Client: Which surface of the target, a UspA domain-containing protein from Eubacteriales, does this nanobody cover? Both chains are numbered sequentially, without antibody numbering.

Target: MNQPSVVVCVTDQQSCVRLIHEGSRISVENSLPLYVLSVVPLKVAPRSCGEALEYLFSASREAGAEMTVFYHCDVLSTALSFIHKRNAAHVVLGQGSTADSSFIKGMMEGCGASIHVVDKNGSKTDYPTSARLDYNRGA

Starting nanobody: QVQLVESGGGLVQAGGSLRLSCAASGITVSILNMAWYRQDPGKQRALVARITTFGSIKYDDSVKGRFTISRDNAKNTVHLQMNSLKPEDTAVYYCNAFDARDGVNYWGQGTQVTVSS

Folding the sequences together gives this model.
């Protein structure tokens, strides 16, 4: 089995640095390697997201993580594949719109990692693996 | 090969000060999460102070305001300035480096700090 890890899922927004910092804290506290992932939907023009991605690449390097970017139409399945490949024990996600709620639910159903959701104010909601049994069955 | 060497420990009277130093070789401290831990006899190591790669600092509540962690990238060292020392600060202090790229911790051999009444 691969070594457990921390995976931070970011969008192409500079404000996602707060997620990278949270992932770094979890990484340090648990002595786990840190990865940053962005899956950019194919509908988004790469030029329009370039400045934000460069900023996030720099923040990831400062946190000791390499950032991986995929351009793909199926954001959830691509993220889950990466999370599985890296044997993630912790996944950090941002809270946002109704679409984010569907993505968060998909992540909880599709992986066994502890899910850490960080809102725009920095408030955290943690969903440990054991607390998600009812969520995975009925949600 | 990464090595950490602590120095600056010793015996000091209560109210005194010590400056611990940790010299790193084989890797650059600016890309590592650096920390000082302490170990009391019969207990597990406990975090005293940490400075992350992006400069975020955390202190144990018992040392906040008295101890200061700092990083000197030019000398590839990390320091712990220990002021207003108390007898309960007596312990072995360890330098720690954590590399988030591979999840590996590195430890020094430790330095004894003894604070007499």
């Amino acid at each position: 089995m691969n070594q457990p890890s921390v995976v931070v899922c970011v969008t192409d927004q500079q404000s996602c640095v707060r997620l990278i910092h949270e992932g770094s804290r979890i990484s340090v506290e648990n002595s786990l390697p840190l990865y940053v992932l962005s899956v950019v939907p194919l509908k988004v023009a790469p030029r329009s997201c370039g400045e934000a991605l460069e900023y996030l690449f720099s923040a990831s390097r400062e946190a000791g993580a390499e950032m991986t970017v995929f351009y793909h139409c199926d954001v959830l399945s691509t993220a889950l594949s990466f999370i599985h490949k890296r044997n993630a024990a912790h996944v950090v996600l941002g809270q946002g719109s109704t679409a984010d709620s569907s993505f968060i639910k998909g992540m909880m159903e599709g992986c066994g990692a502890s899910i850490h959701v960080v809102d725009k104010n920095g408030s955290k909601t943690d969903y440990p693996t054991s607390a998600r049994l009812d969520y995975n069955r009925g949600a | 090969q990464v090595q950490l060497v602590e120095s600056g420990g010793g015996l000091v009277q209560a109210g005194g000060s010590l400056r611990l130093s940790c010299a790193a070789s084989g890797i650059t401290v600016s890309i590592l999460n650096m920390a000082w831990y302490r170990q009391d006899p019969g207990k597990q190591r406990a975090l005293v102070a940490r400075i992350t790669t992006f400069g975020s600092i955390k202190y144990d509540d018992s040392v906040k305001g008295r101890f200061t962690i700092s990083r000197d990238n030019a000398k590839n060292t990390v320091h712990l300035q220990m002021n207003s020392l108390k007898p309960e600060d007596t312990a072995v202090y360890y330098c720690n480096a954590f590399d988030a790229r591979d999840g590996v911790n590195y430890w020094g051999q430790g330095t004894q700090v003894t604070v007499s009444s």

Consultant: It covers two helical stretches, with neighboring loops and a strand. The binder's CDR1 and CDR2 meet the helices, while CDR3 runs from the target's V28 across S31 to L34 and G64. These structures and binding effects, however plausible, are computed rather than measured.

Client: Is the F98L+D102N variant an improvement on the starting design, our parent?

Consultant: No, it is predicted to be a large step backward. In CDR3, F98 lies against the target's S27, V28, S31 and L32, and the D102 backbone hydrogen-bonds to the target's Q3. The variant has no reliable pose, and either change could be responsible.

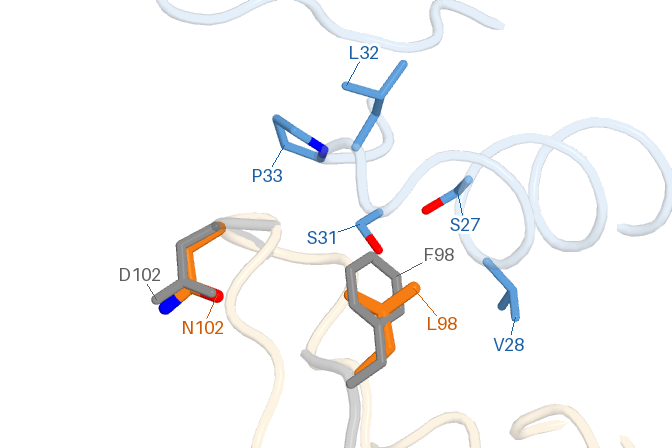
F98L+D102N near target S27, V28, S31 and L32, with old side chains gray, new ones orange and target residues blue. Each close-up shows one of several predicted models, with close polar atoms joined by dashes; the text goes by what most predictions agree on, which may be fewer bonds.

Client: N33E+G103D: good idea or bad idea for binding?

Consultant: Bad idea; predicted binding drops sharply. The binder's N33, in CDR1, rests on the target's V28, while G103, in CDR3, grazes the loop around the target's L32. No convincing pose remains, perhaps because both changes bring negative charge to uncharged surface.

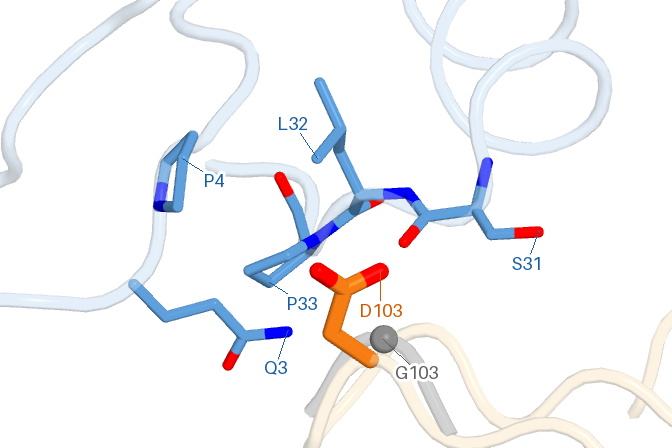
G103D, overlaid on the parent's pose, near target S31, L32 and P33.

Client: Does T53R+F98I bind more tightly than the parent?

Consultant: No; modelled binding is far weaker, with no dependable pose. In CDR2, T53 hydrogen-bonds to the backbone of the target's E62, and arginine may be too long to do likewise. Isoleucine, meanwhile, lacks F98's flat ring.

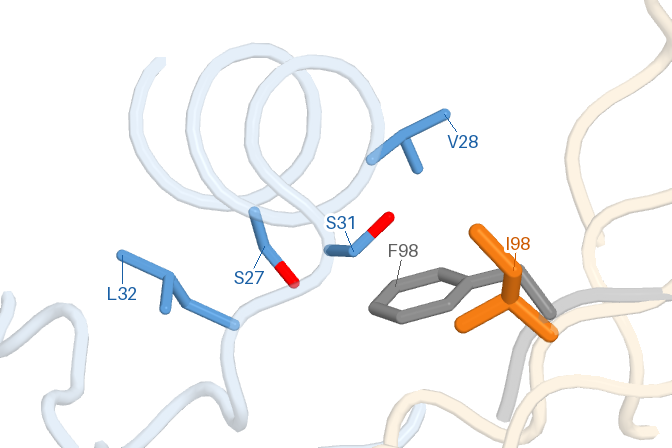
F98I, overlaid on the parent's pose, near target S27, V28, S31 and L32.

Client: Assess whether F98S+A100V damages binding.

Consultant: It does; predicted binding suffers badly. The binder's A100, in CDR3, pairs its backbone with the target's L34 and sits against G64. Branched valine might crowd that spot, while serine gives up most of F98's nonpolar surface. Without a credible pose, these remain inferences.

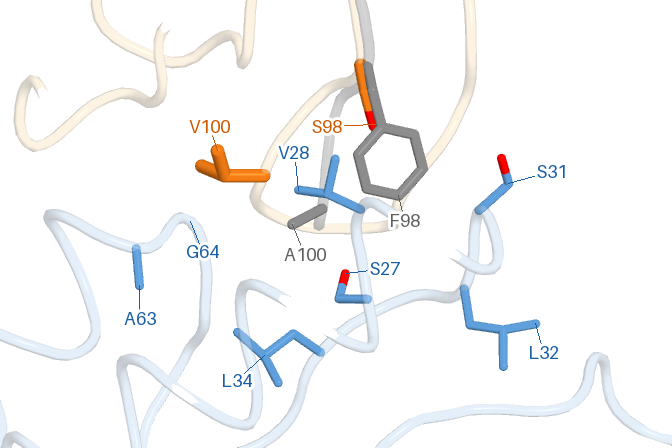
F98S+A100V, overlaid on the parent's pose, near target V28, L32, L34 and G64.

Client: Would T53I+F98W improve on the parent?

Consultant: No, the prediction is much worse, and the pose is uncertain. Isoleucine has no hydroxyl to offer the target's E62 backbone. Tryptophan keeps position 98 aromatic but may be too bulky there.

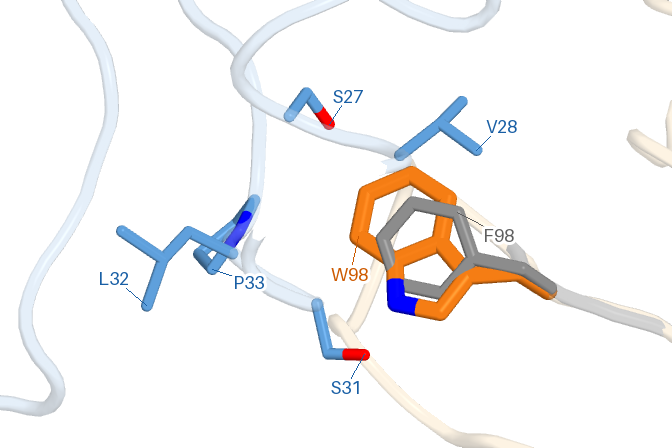
F98W, overlaid on the parent's pose, near target S27, V28, S31 and L32.

Client: Is T53I+G103Y a good idea or a bad one?

Consultant: A bad one; computed affinity falls steeply, and no pose is trustworthy. The T53 hydroxyl goes again, and a large ring replaces a glycine that may help CDR3 bend beside the target's loop. Neither effect is isolated.

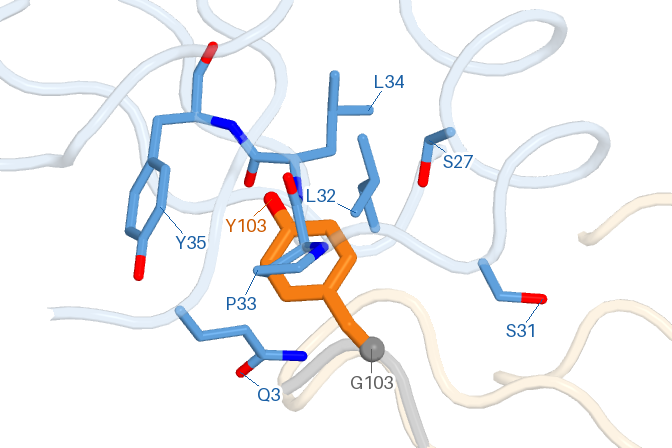
G103Y, overlaid on the parent's pose, near target S31, L32 and P33.

Client: Does A100E alone give tighter binding?

Consultant: No; binding is expected to be far weaker, with no settled pose. Alanine fits against the target's G64 while its backbone bonds to L34. Such a close approach probably leaves little room for a long, charged side chain.

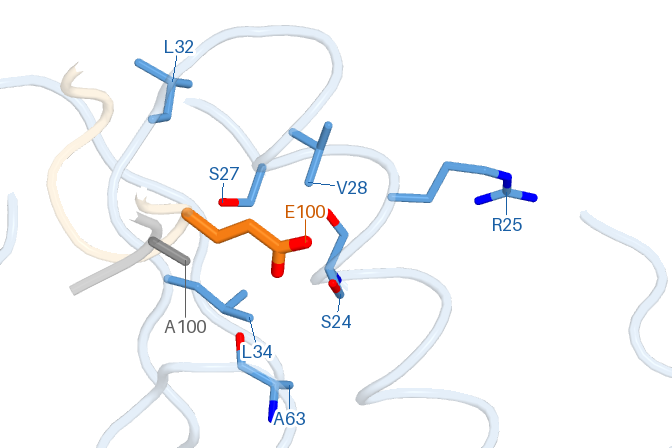
A100E, overlaid on the parent's pose, near target S27, V28, L32 and L34.

Client: Assess whether F98L alone harms binding.

Consultant: It does, severely, in the prediction, and the pose becomes unreliable. Leucine is still hydrophobic, so the patch around the target's V28 and L32 seems to need phenylalanine's shape as well. This change could by itself account for the F98L+D102N result.

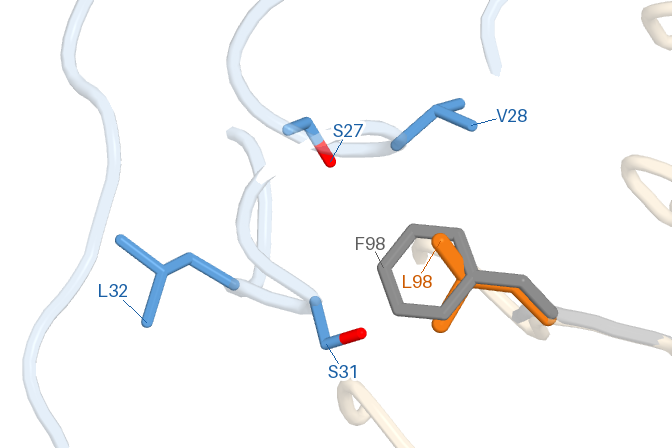
F98L, overlaid on the parent's pose, near target S27, V28, S31 and L32.

Client: Is D102T+N105H an improvement?

Consultant: No, it is a predicted step backward. In CDR3, H105 preserves the hydrogen bond that N105 makes to the target's S31. T102, however, loses the backbone bond to the target's Q3 and only brushes Q3 and P33. Threonine's branching may shift the loop, though histidine could also contribute.

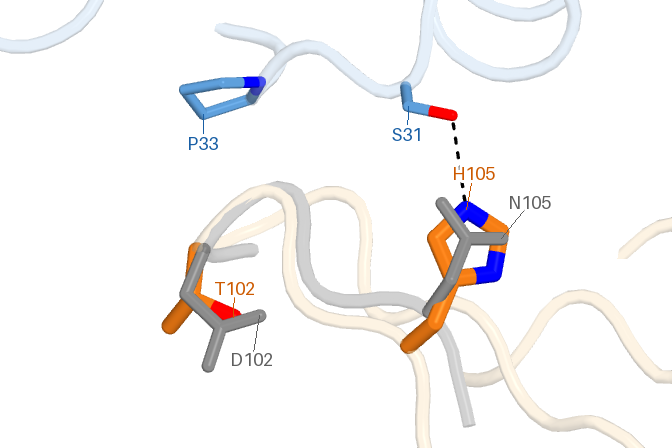
D102T+N105H near target S31 and P33.

Client: V29I+D102N: good or bad for binding?

Consultant: Good; predicted affinity rises, and this variant becomes the parent. Position 29, in CDR1, makes no lasting target contact as either valine or isoleucine. N102 sheds aspartate's charge but keeps the backbone bond to the target's Q3. The contacts don't explain the gain, and neither change can take sole credit.

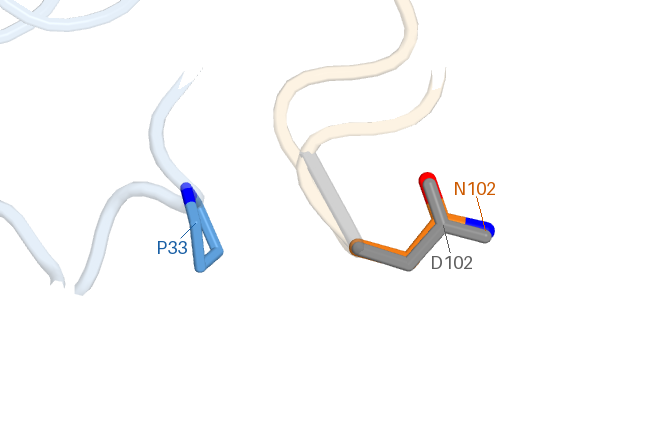
D102N near target P33.

Client: Does F54S+F98L bind more tightly than this new parent?

Consultant: No; modelled binding is much weaker, without a believable pose. In CDR2, F54 rests on the target's H21 and S24, a surface that serine is probably too small to cover. F98L is already damaging alone, so this says little about F54S.

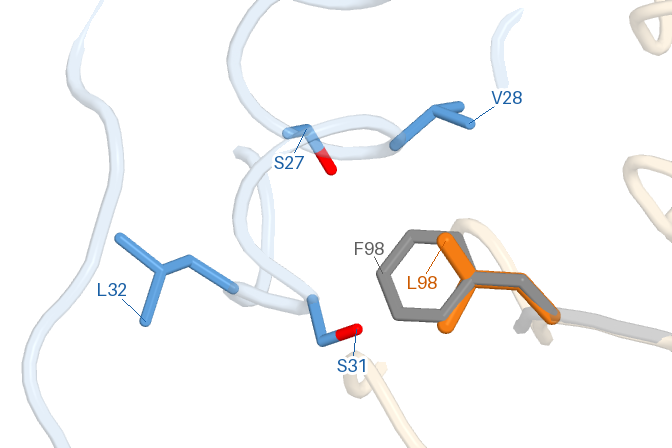
F98L, overlaid on the parent's pose, near target S27, V28, S31 and L32.

Client: Assess whether F98Y+N105F damages binding.

Consultant: It does; predicted binding suffers heavily, and no firm pose emerges. Tyrosine adds a hydroxyl that the patch around the target's V28 and L32 may not accommodate. Phenylalanine at 105 cannot make a side-chain hydrogen bond to the target's S31. Either could matter.

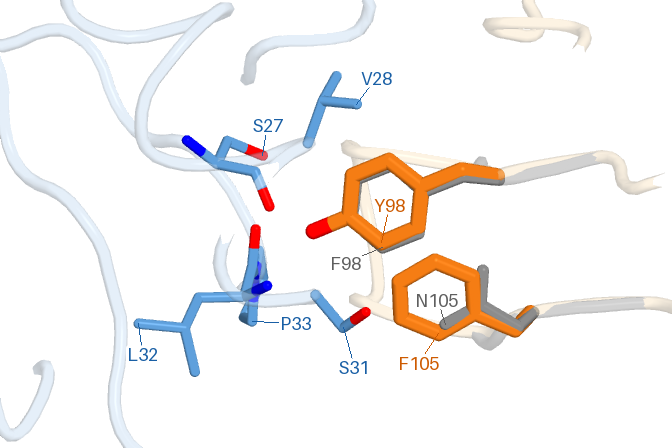
F98Y+N105F, overlaid on the parent's pose, near target S27, V28, S31 and L32.

Client: Is S56D an improvement on the parent?

Consultant: Yes, a predicted improvement, and it is carried forward. S56, in CDR2, has no persistent contact, whereas aspartate lies against the target's R25 and forms a salt bridge with it. That charge pairing apparently outweighs the loss of contact between the binder's R50 and the target's V28.

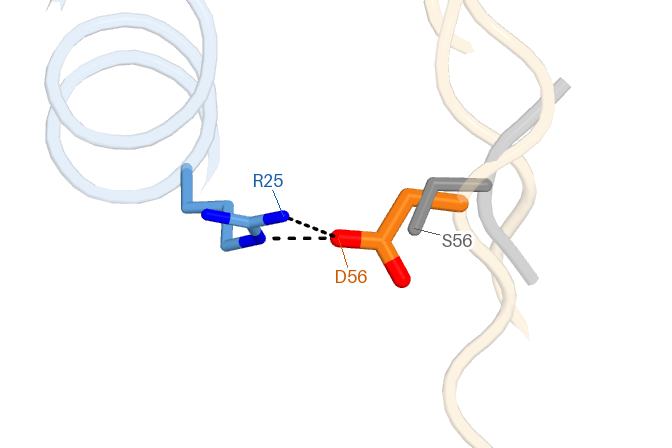
S56D near target R25.

Client: I31Y+A100D: good idea or bad?

Consultant: Bad; expected binding drops sharply, leaving no reliable pose. The binder's I31, in CDR1, only skims the target's R61 and G64, and tyrosine adds bulk there. Aspartate puts a charge into the close fit near the target's L34 and G64, echoing A100E, although I31Y may share the blame.

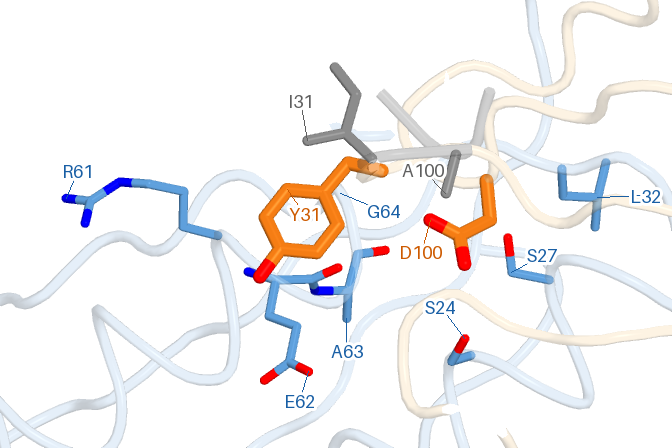
I31Y+A100D, overlaid on the parent's pose, near target L32, R61 and G64.

Client: Does F54A bind more tightly?

Consultant: No; predicted binding is far weaker. In this parent, F54 covers the target's H21, S24 and R25, while alanine hardly reaches H21 and E62. The binder's R50 regains contact with the target's V28, but D56 loses its salt bridge. The ring thus seems both to supply packing and to help hold D56 and R25 together.

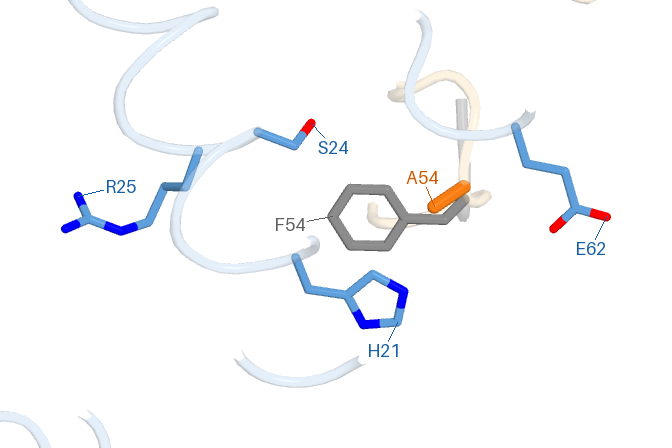
F54A near target H21, S24, R25 and E62.

Client: Which design comes out best overall?

Consultant: The one carrying V29I+S56D+D102N. It is predicted to bind far better than the starting nanobody, and its modelled interface is confident.

Final nanobody: QVQLVESGGGLVQAGGSLRLSCAASGITISILNMAWYRQDPGKQRALVARITTFGDIKYDDSVKGRFTISRDNAKNTVHLQMNSLKPEDTAVYYCNAFDARNGVNYWGQGTQVTVSS

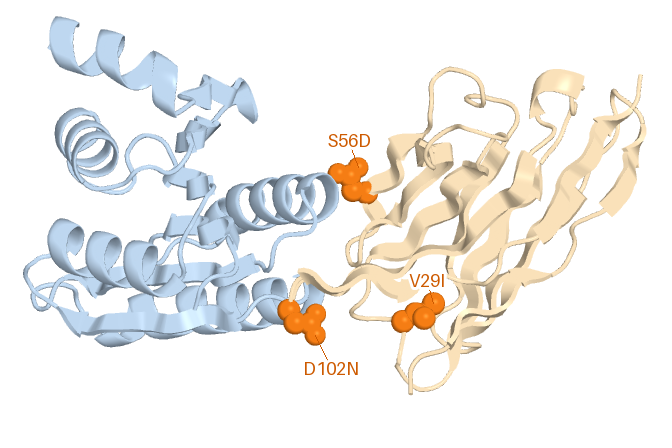
The final complex, with the target pale blue, the binder pale orange and the V29I+S56D+D102N side chains as orange spheres.

Client: What does this target want from a binder?

Consultant: The predictions favor phenylalanine at binder position 98, against the target's V28 and L32, and at 54, against H21, S24 and R25. They favor aspartate at 56 to pair with the target's R25, a positive charge that also lies close to the binder's own R50.

In CDR3, they favor a small residue at 100, with the backbones of A100, R101 and N102 bonding to the target's L34, G64 and Q3, respectively. A hydrogen-bonding side chain at 105 suits the target's S31, as threonine at 53 suits the E62 backbone. The case for keeping those two, along with N33 and G103, and for adopting I29 and N102, rests only on paired changes.

The clearest things to avoid, by these predictions, are losing either aromatic ring and putting a long or acidic side chain at 100.